Substitutions in a minibinder against a RelE/ParE family toxin

The target is a bacterial type II toxin-antitoxin system toxin of the RelE/ParE family.

Target sequence: MTYRVEVSRSAARAFERAPKADRLRLERAVDALSKNPRPPGKLVKAIQGSKDAFLRMRVGNCRLTYEVDDTNRMVLILGIIHRKDLEEWLRQRH

Starting minibinder: QDEDMKQLFEFFKAMGFKNFKSPEDLKELMEKFLKETEGFSEEEREKFLEENPDIYPLFPFFDSKEDVEEFLQ

In silico complex, binder last:
């Protein structure tokens, strides 16, 4: 059973600015997450030190952050963060 | 682990990867990756993946070799 995918405005803007190779990987990853939002293999990790219960997946040079709403069977894509920006992003939030 | 490997196989198959035919093939590919990149720095691993995109298309999705090692145990 496939989850519905919603993309935040900030994630959509970040997607458009990502390199082409990363955009293809992001599209594939999102489609796969709609079919299994919690894959094994350590592909997905909880965001440590955050007050929000985000999940994070590596996609090439980007990190895909999202939430899963099992009640409504929805995946909300919250952010696409280039790895160079992730440490500063986490520092600002902590 | 057999169920986790099957779910991982199905996840990558859902991404459109067709280079392996079974969860067992995926496991062998993961083991081969670890062996071929033994001793690599993160930079060397990234360069290896860039130079061999058709061989290991899956590994841009793993954070580290340690994660792959832990999963295979």
């Amino acid at each position: 059973m496939t989850y519905r995918v919603e993309v935040s405005r900030s994630a959509a803007r970040a997607f458009e600015r990502a390199p082409k190779a990363d955009r293809l990987r992001l599209e594939r990853a999102v489609d796969a997450l709609s079919k299994n939002p919690r894959p094994p293999g350590k592909l997905v990790k909880a965001i440590q030190g955050s007050k929000d219960a985000f999940l994070r997946m590596r996609v090439g040079n980007c990190r895909l952050t999202y939430e899963v709403d099992d009640t409504n069977r929805m995946v909300l894509i919250l952010g696409i963060i280039h790895r160079k920006d992730l440490e500063e992003w986490l520092r600002q939030r902590h | 682990q057999d169920e986790d490997m099957k779910q991982l196989f199905e996840f990558f198959k859902a991404m459109g990867f067709k280079n392996f035919k079974s969860p067992e093939d995926l496991k062998e590919l993961m083991e081969k990756f670890l062996k071929e990149t033994e001793g690599f720095s993160e930079e060397e691993r990234e360069k290896f993946l860039e130079e061999n995109p058709d061989i290991y298309p899956l590994f841009p999705f793993f954070d580290s070799k340690e994660d792959v090692e832990e999963f295979l145990q």

All structures and binding effects described here are computed, not measured.

The first mutant carries F11→Y and is compared with the reference, the best design so far, which for now is the starting binder. F11, in helix 1, rests against target A32, L33, P39, L43 and M57. Predicted affinity is much lower, and the model cannot place the mutant with confidence. Tyrosine adds only a hydroxyl, which probably finds neither room nor a partner in this hydrophobic patch.

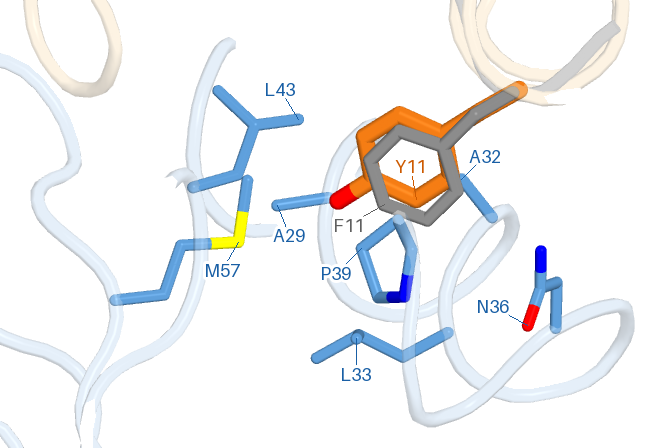
F11→Y laid onto the reference pose near target A32, L33, L43 and M57, with the old side chain gray, the new one orange and target residues blue. Each close-up shows one of several predicted models, with close polar atoms joined by dashes; some don't hold up in repeat predictions, and the text doesn't count them.

P57→E replaces a proline in binder helix 4 that has no lasting contact with the target. The substitution is predicted to be very harmful in this design, leaving no reliable pose. The contacts do not explain why.

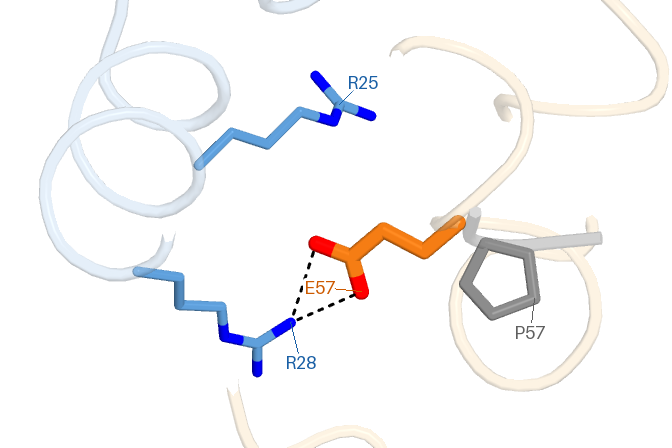
P57→E with target R25 and R28.

F11→N and M15→E change helix 1 together. F11 covers the hydrophobic patch, while M15 lies against target R28 and A29 and hydrogen-bonds to R28 through its backbone. This mutant is far less likely to bind, by the model, and its placement is uncertain. Both substitutions trade nonpolar packing for groups that are costly to bury, so either could be responsible.

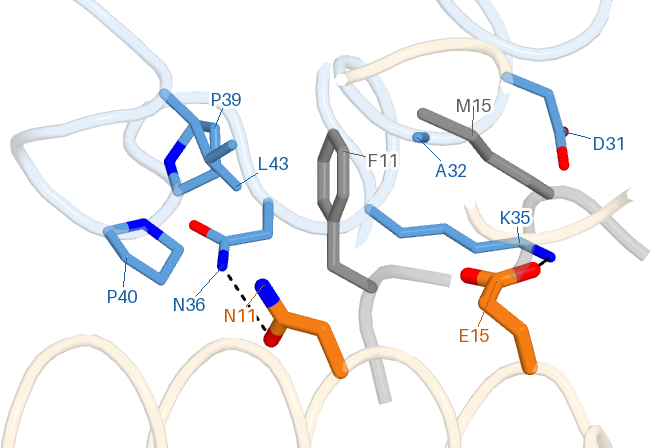
F11→N and M15→E near target A32, K35, P39 and L43.

Also in helix 1, Q7→Y is paired with L8→V. Both original residues touch target P40, and L8 reaches L43 as well. The pair is predicted to impair binding severely, and no dependable pose emerges. Valine is shorter than leucine and less suited to a helix, while tyrosine may crowd the target loop.

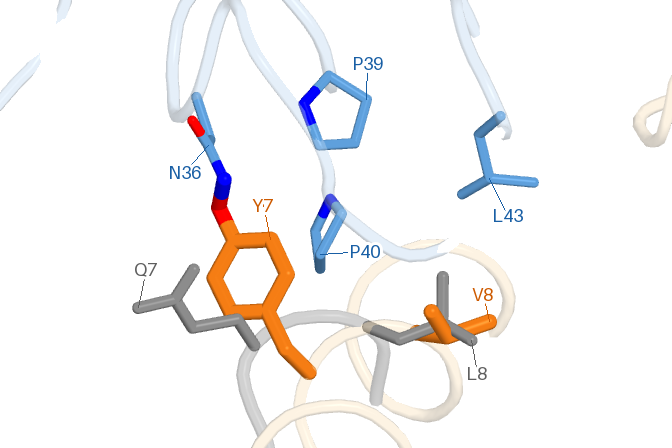
Q7→Y and L8→V near target P39, P40 and L43.

D4→V and D63→Y replace two binder aspartates. D4 sits against target P40. D63, in a loop, forms salt bridges with target K45 and R56 and a backbone hydrogen bond to R58. The modelled interface deteriorates sharply, to the point that the pose is unclear. Losing a negative charge beside these basic residues is a plausible cause, though D4→V may contribute.

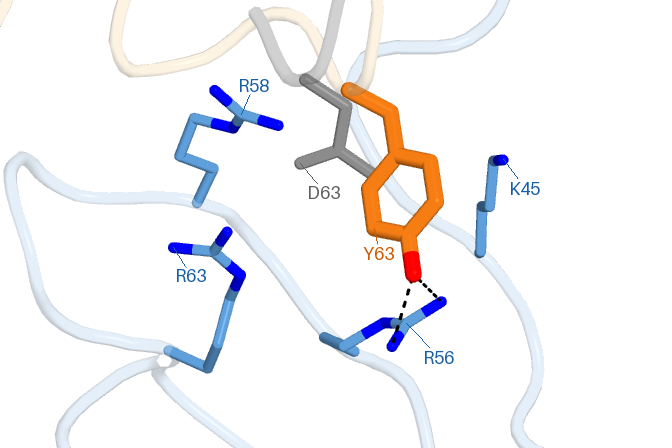
D63→Y with target K45, R56, R58 and R63.

F71→V shrinks a residue in binder helix 5 that lies against target G41. The change is predicted to be harmless but brings no clear gain, so the reference keeps F71. Valine still touches G41, which suggests that this contact does not need a ring.

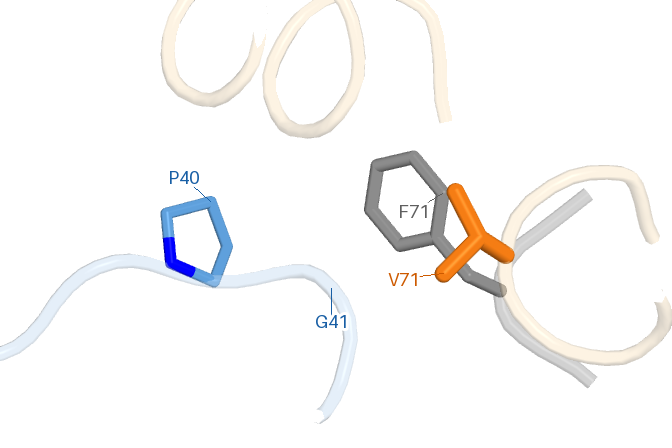
F71→V with target P40 and G41.

D67→P, in the same helix, replaces an aspartate that leans on target K42 and forms a salt bridge with K45. Predicted affinity falls steeply, and the model finds no convincing pose. Proline has neither a charge nor the backbone NH that helices use for hydrogen bonding, and both losses could matter.

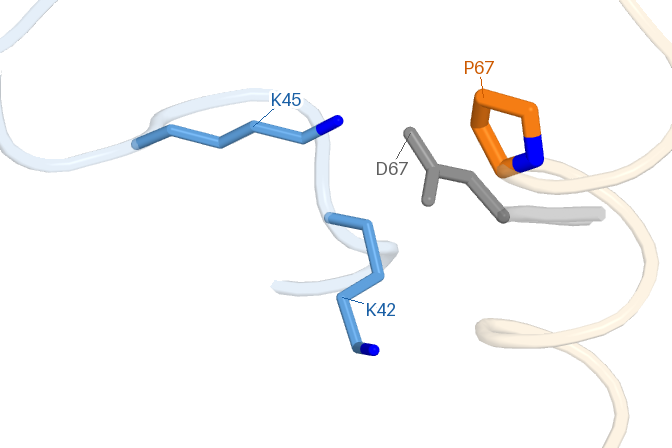
D67→P laid onto the reference pose beside target K42 and K45.

F11→G removes the binder side chain that spans target A32, L33, P39, L43 and M57. By the model, the mutant is much less likely to bind, and its position is unresolved. Glycine presumably leaves the patch uncovered and may also loosen helix 1.

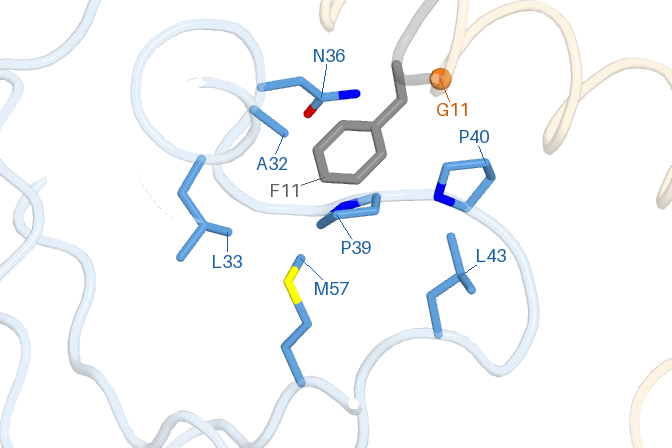
F11→G with target A32, L33, P39, L43 and M57.

The next mutant combines F11→V, at that same patch, with F17→H, at a binder loop residue that only grazes target R28. The combination is predicted to be very harmful and yields no trustworthy pose. Valine is hydrophobic but probably too short to replace the ring, although an effect of F17→H cannot be excluded.

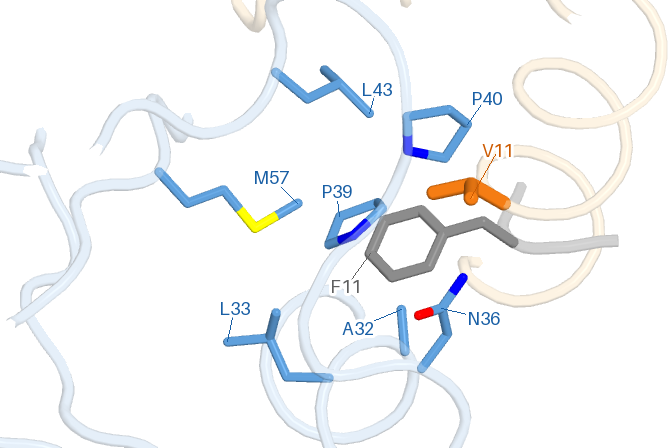
F11→V with target A32, L33, P39, L43 and M57.

F12→W enlarges a helix 1 residue that contacts target L43. This is predicted to impair binding greatly, and the binder cannot be reliably positioned. The larger indole may not fit between L43 and the binder's own core.

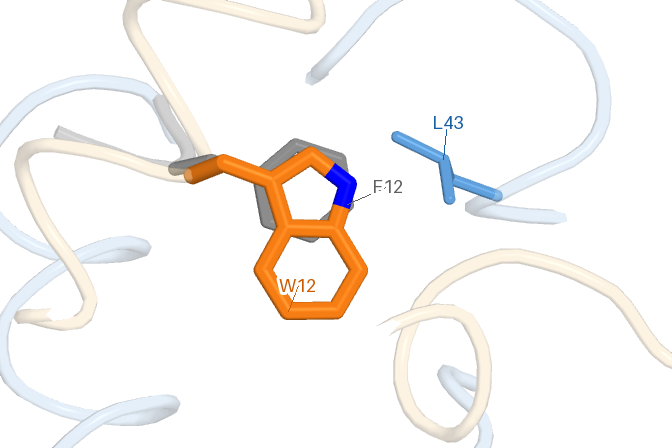
F12→W with target L43.

P60→H alters binder helix 4, where the backbone of P60 hydrogen-bonds to target R58 and to the backbone of target G60. The modelled interface improves, and this mutant becomes the reference. H60 keeps those backbone bonds, and it also lies against target R25 and hydrogen-bonds to it. The gain probably comes from the imidazole, which can both pack against an arginine and accept a hydrogen bond from it.

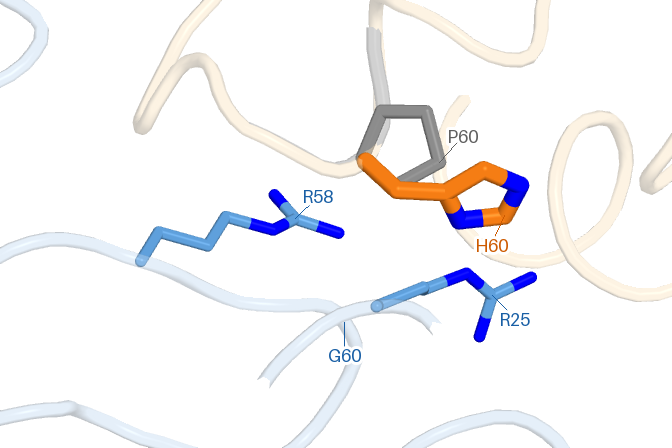
P60→H with target R25, R58 and G60.

D67→P is now made in the reference carrying H60, where binder D67 still touches target K42 and pairs with K45. Predicted affinity is again far lower. This time there is a pose to inspect: proline only brushes target G41 and K42, and the salt bridge is gone. The added R25 contact evidently does not make up for a proline here.

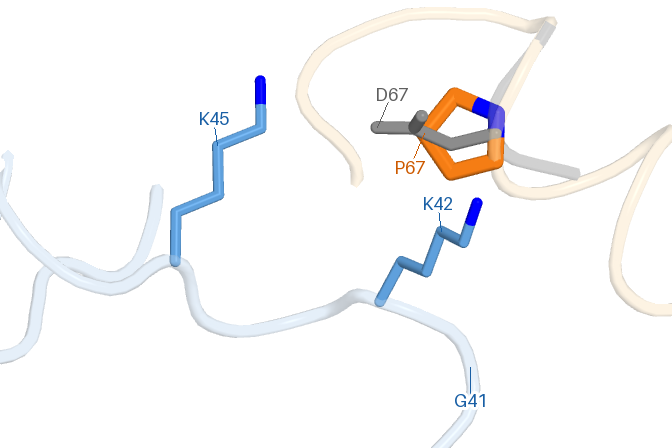
D67→P with target G41, K42 and K45.

E50→K is combined with D67→E. E50, in binder helix 3, has no stable target contact, whereas D67 engages target K42 and K45. The mutant is far less likely to bind, by the model, which settles on no clear pose. Glutamate keeps the charge but may reach too far, and the new lysine may be unwelcome near so basic a target surface. The two effects cannot be separated.

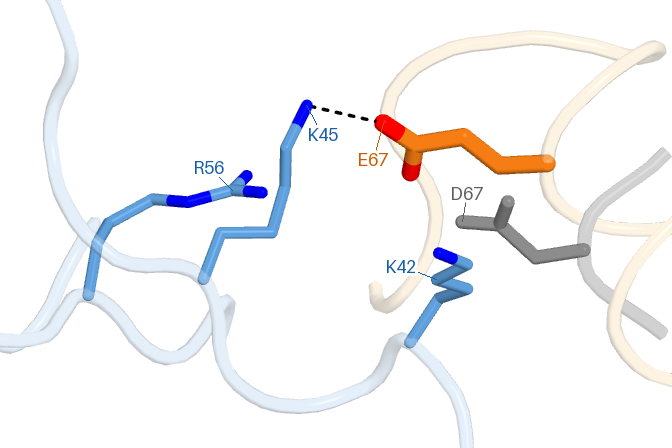
D67→E with target K42, K45 and R56.

E10→Q in helix 1 is paired with P57→E in helix 4. Neither original binder residue holds a contact with the target. Together they are predicted to improve binding, and both join H60 in the new reference. Q10 still makes no steady contact, but E57 forms a salt bridge with target R25, while binder F62 loses its backbone hydrogen bond to target R58.

The salt bridge is an appealing explanation, yet P57→E alone was predicted to be very harmful in the starting design. Its effect therefore seems to depend on H60, Q10 or both. A substitution judged in one sequence can behave differently in another.

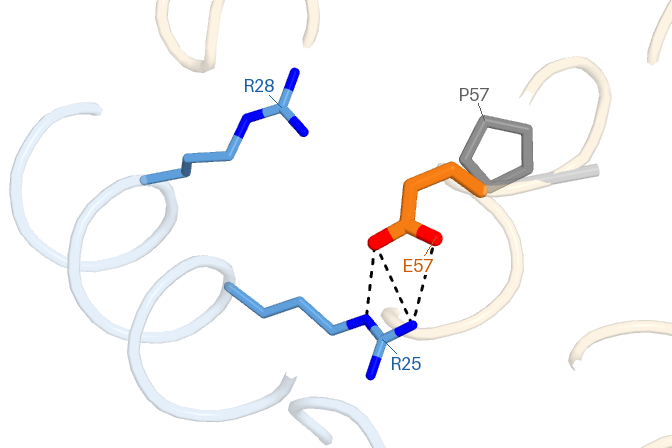
P57→E with target R25 and R28.

D67→S and E70→K change two acids in binder helix 5. Both touch target K42, with D67 forming a salt bridge to K45 and E70 one to K42. Predicted affinity is lower, so the reference stands. S67 scarcely reaches K42, and K70 still lies against it, but neither salt bridge survives. Replacing attraction with a like charge beside these lysines probably accounts for the decline.

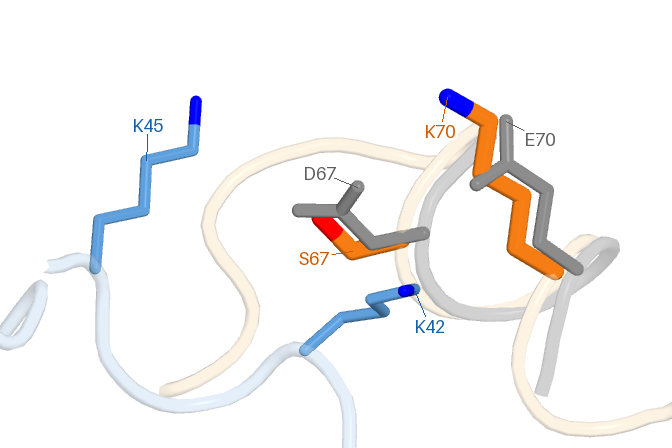
D67→S and E70→K with target K42 and K45.

F40→M changes a binder loop residue with no regular target contact, and F61→H changes a helix 4 residue nestled against target R25, M57 and V59. The modelled interface deteriorates, and neither is kept. M40 remains out of contact, while H61 gives up the packing for a hydrogen bond to the backbone of target R58.

Other contacts shift too. Binder M15 leaves target R28 and A32 for M57, binder H60 gains a backbone hydrogen bond to R58, and binder F62 meets target G41. A polar ring probably suits M57 and V59 poorly, though F40→M could also affect the binder's fold.

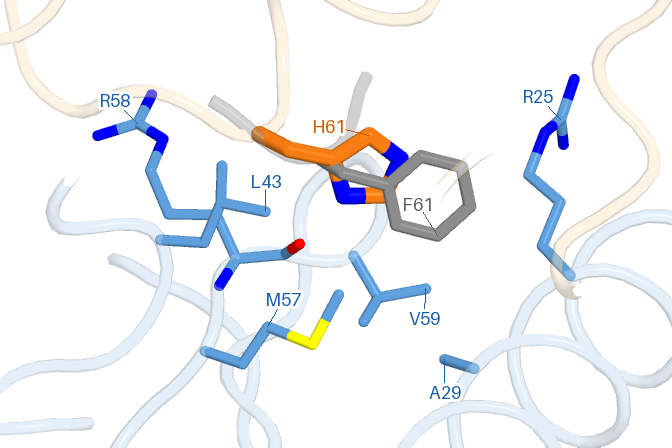
F61→H with target R25, M57, R58 and V59.

G16→D is made together with E57→Q. Binder G16, in a loop, is only just in reach of target R28, and binder E57 forms the salt bridge with target R25. The pair is predicted to be harmful and is not carried forward. D16 gets no better hold on R28, and Q57 has no steady contact. Backbone hydrogen bonds to target R58 appear at binder H60 and F62, while the one from D63 disappears. The result fits a useful role for the charge on E57, but losing glycine's flexibility may matter too.

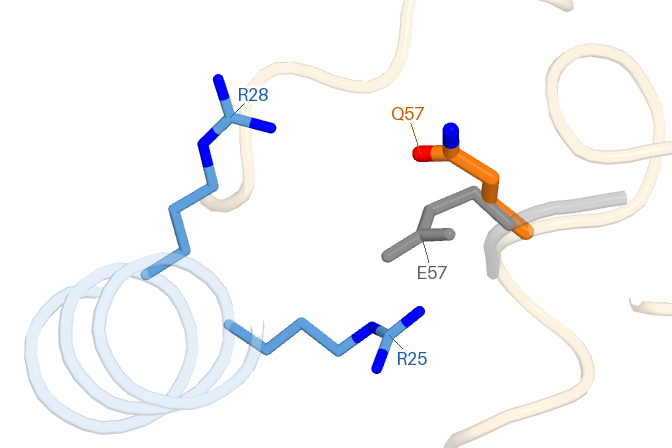
E57→Q with target R25 and R28.

The best design overall carries E10→Q, P57→E and P60→H. Its interface is modelled with confidence, and its predicted affinity is much higher than that of the starting binder.

Final minibinder: QDEDMKQLFQFFKAMGFKNFKSPEDLKELMEKFLKETEGFSEEEREKFLEENPDIYELFHFFDSKEDVEEFLQ

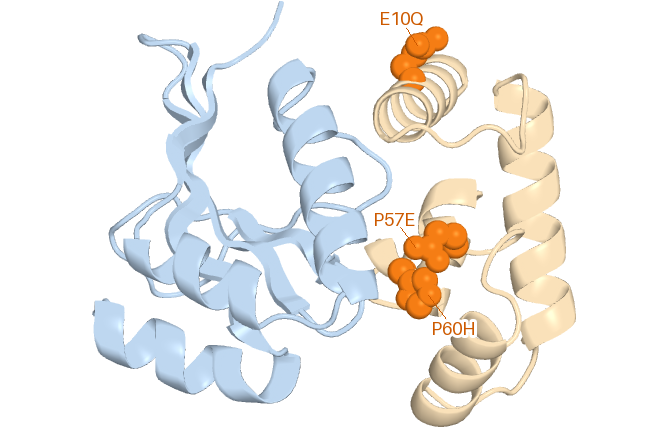
The final complex, with the target pale blue, the binder pale orange and side chains that differ from the start as orange spheres.

Against this target, the predictions favor a closely fitted hydrophobic center. Binder position 11 does best as phenylalanine over target A32, L33, P39, L43 and M57, and every mutant with a smaller or more polar residue there fares badly. F12 is preferred to tryptophan beside target L43. Binder L8, M15 and F61 extend the packing and look worth keeping, though each was changed only alongside another residue. Position 71 tolerates valine.

Around that center, the predictions favor partners for the target's basic side chains. Histidine at binder position 60 engages target R25 while its backbone pairs with target G60. Glutamate at 57 also reaches R25, but is favored only in the design with H60 and Q10. Binder D63, D67 and E70 supply negative charge to target K42, K45, R56 and R63. The changes to avoid are proline at 67, loss or reversal of those charges, and polar groups in the hydrophobic center.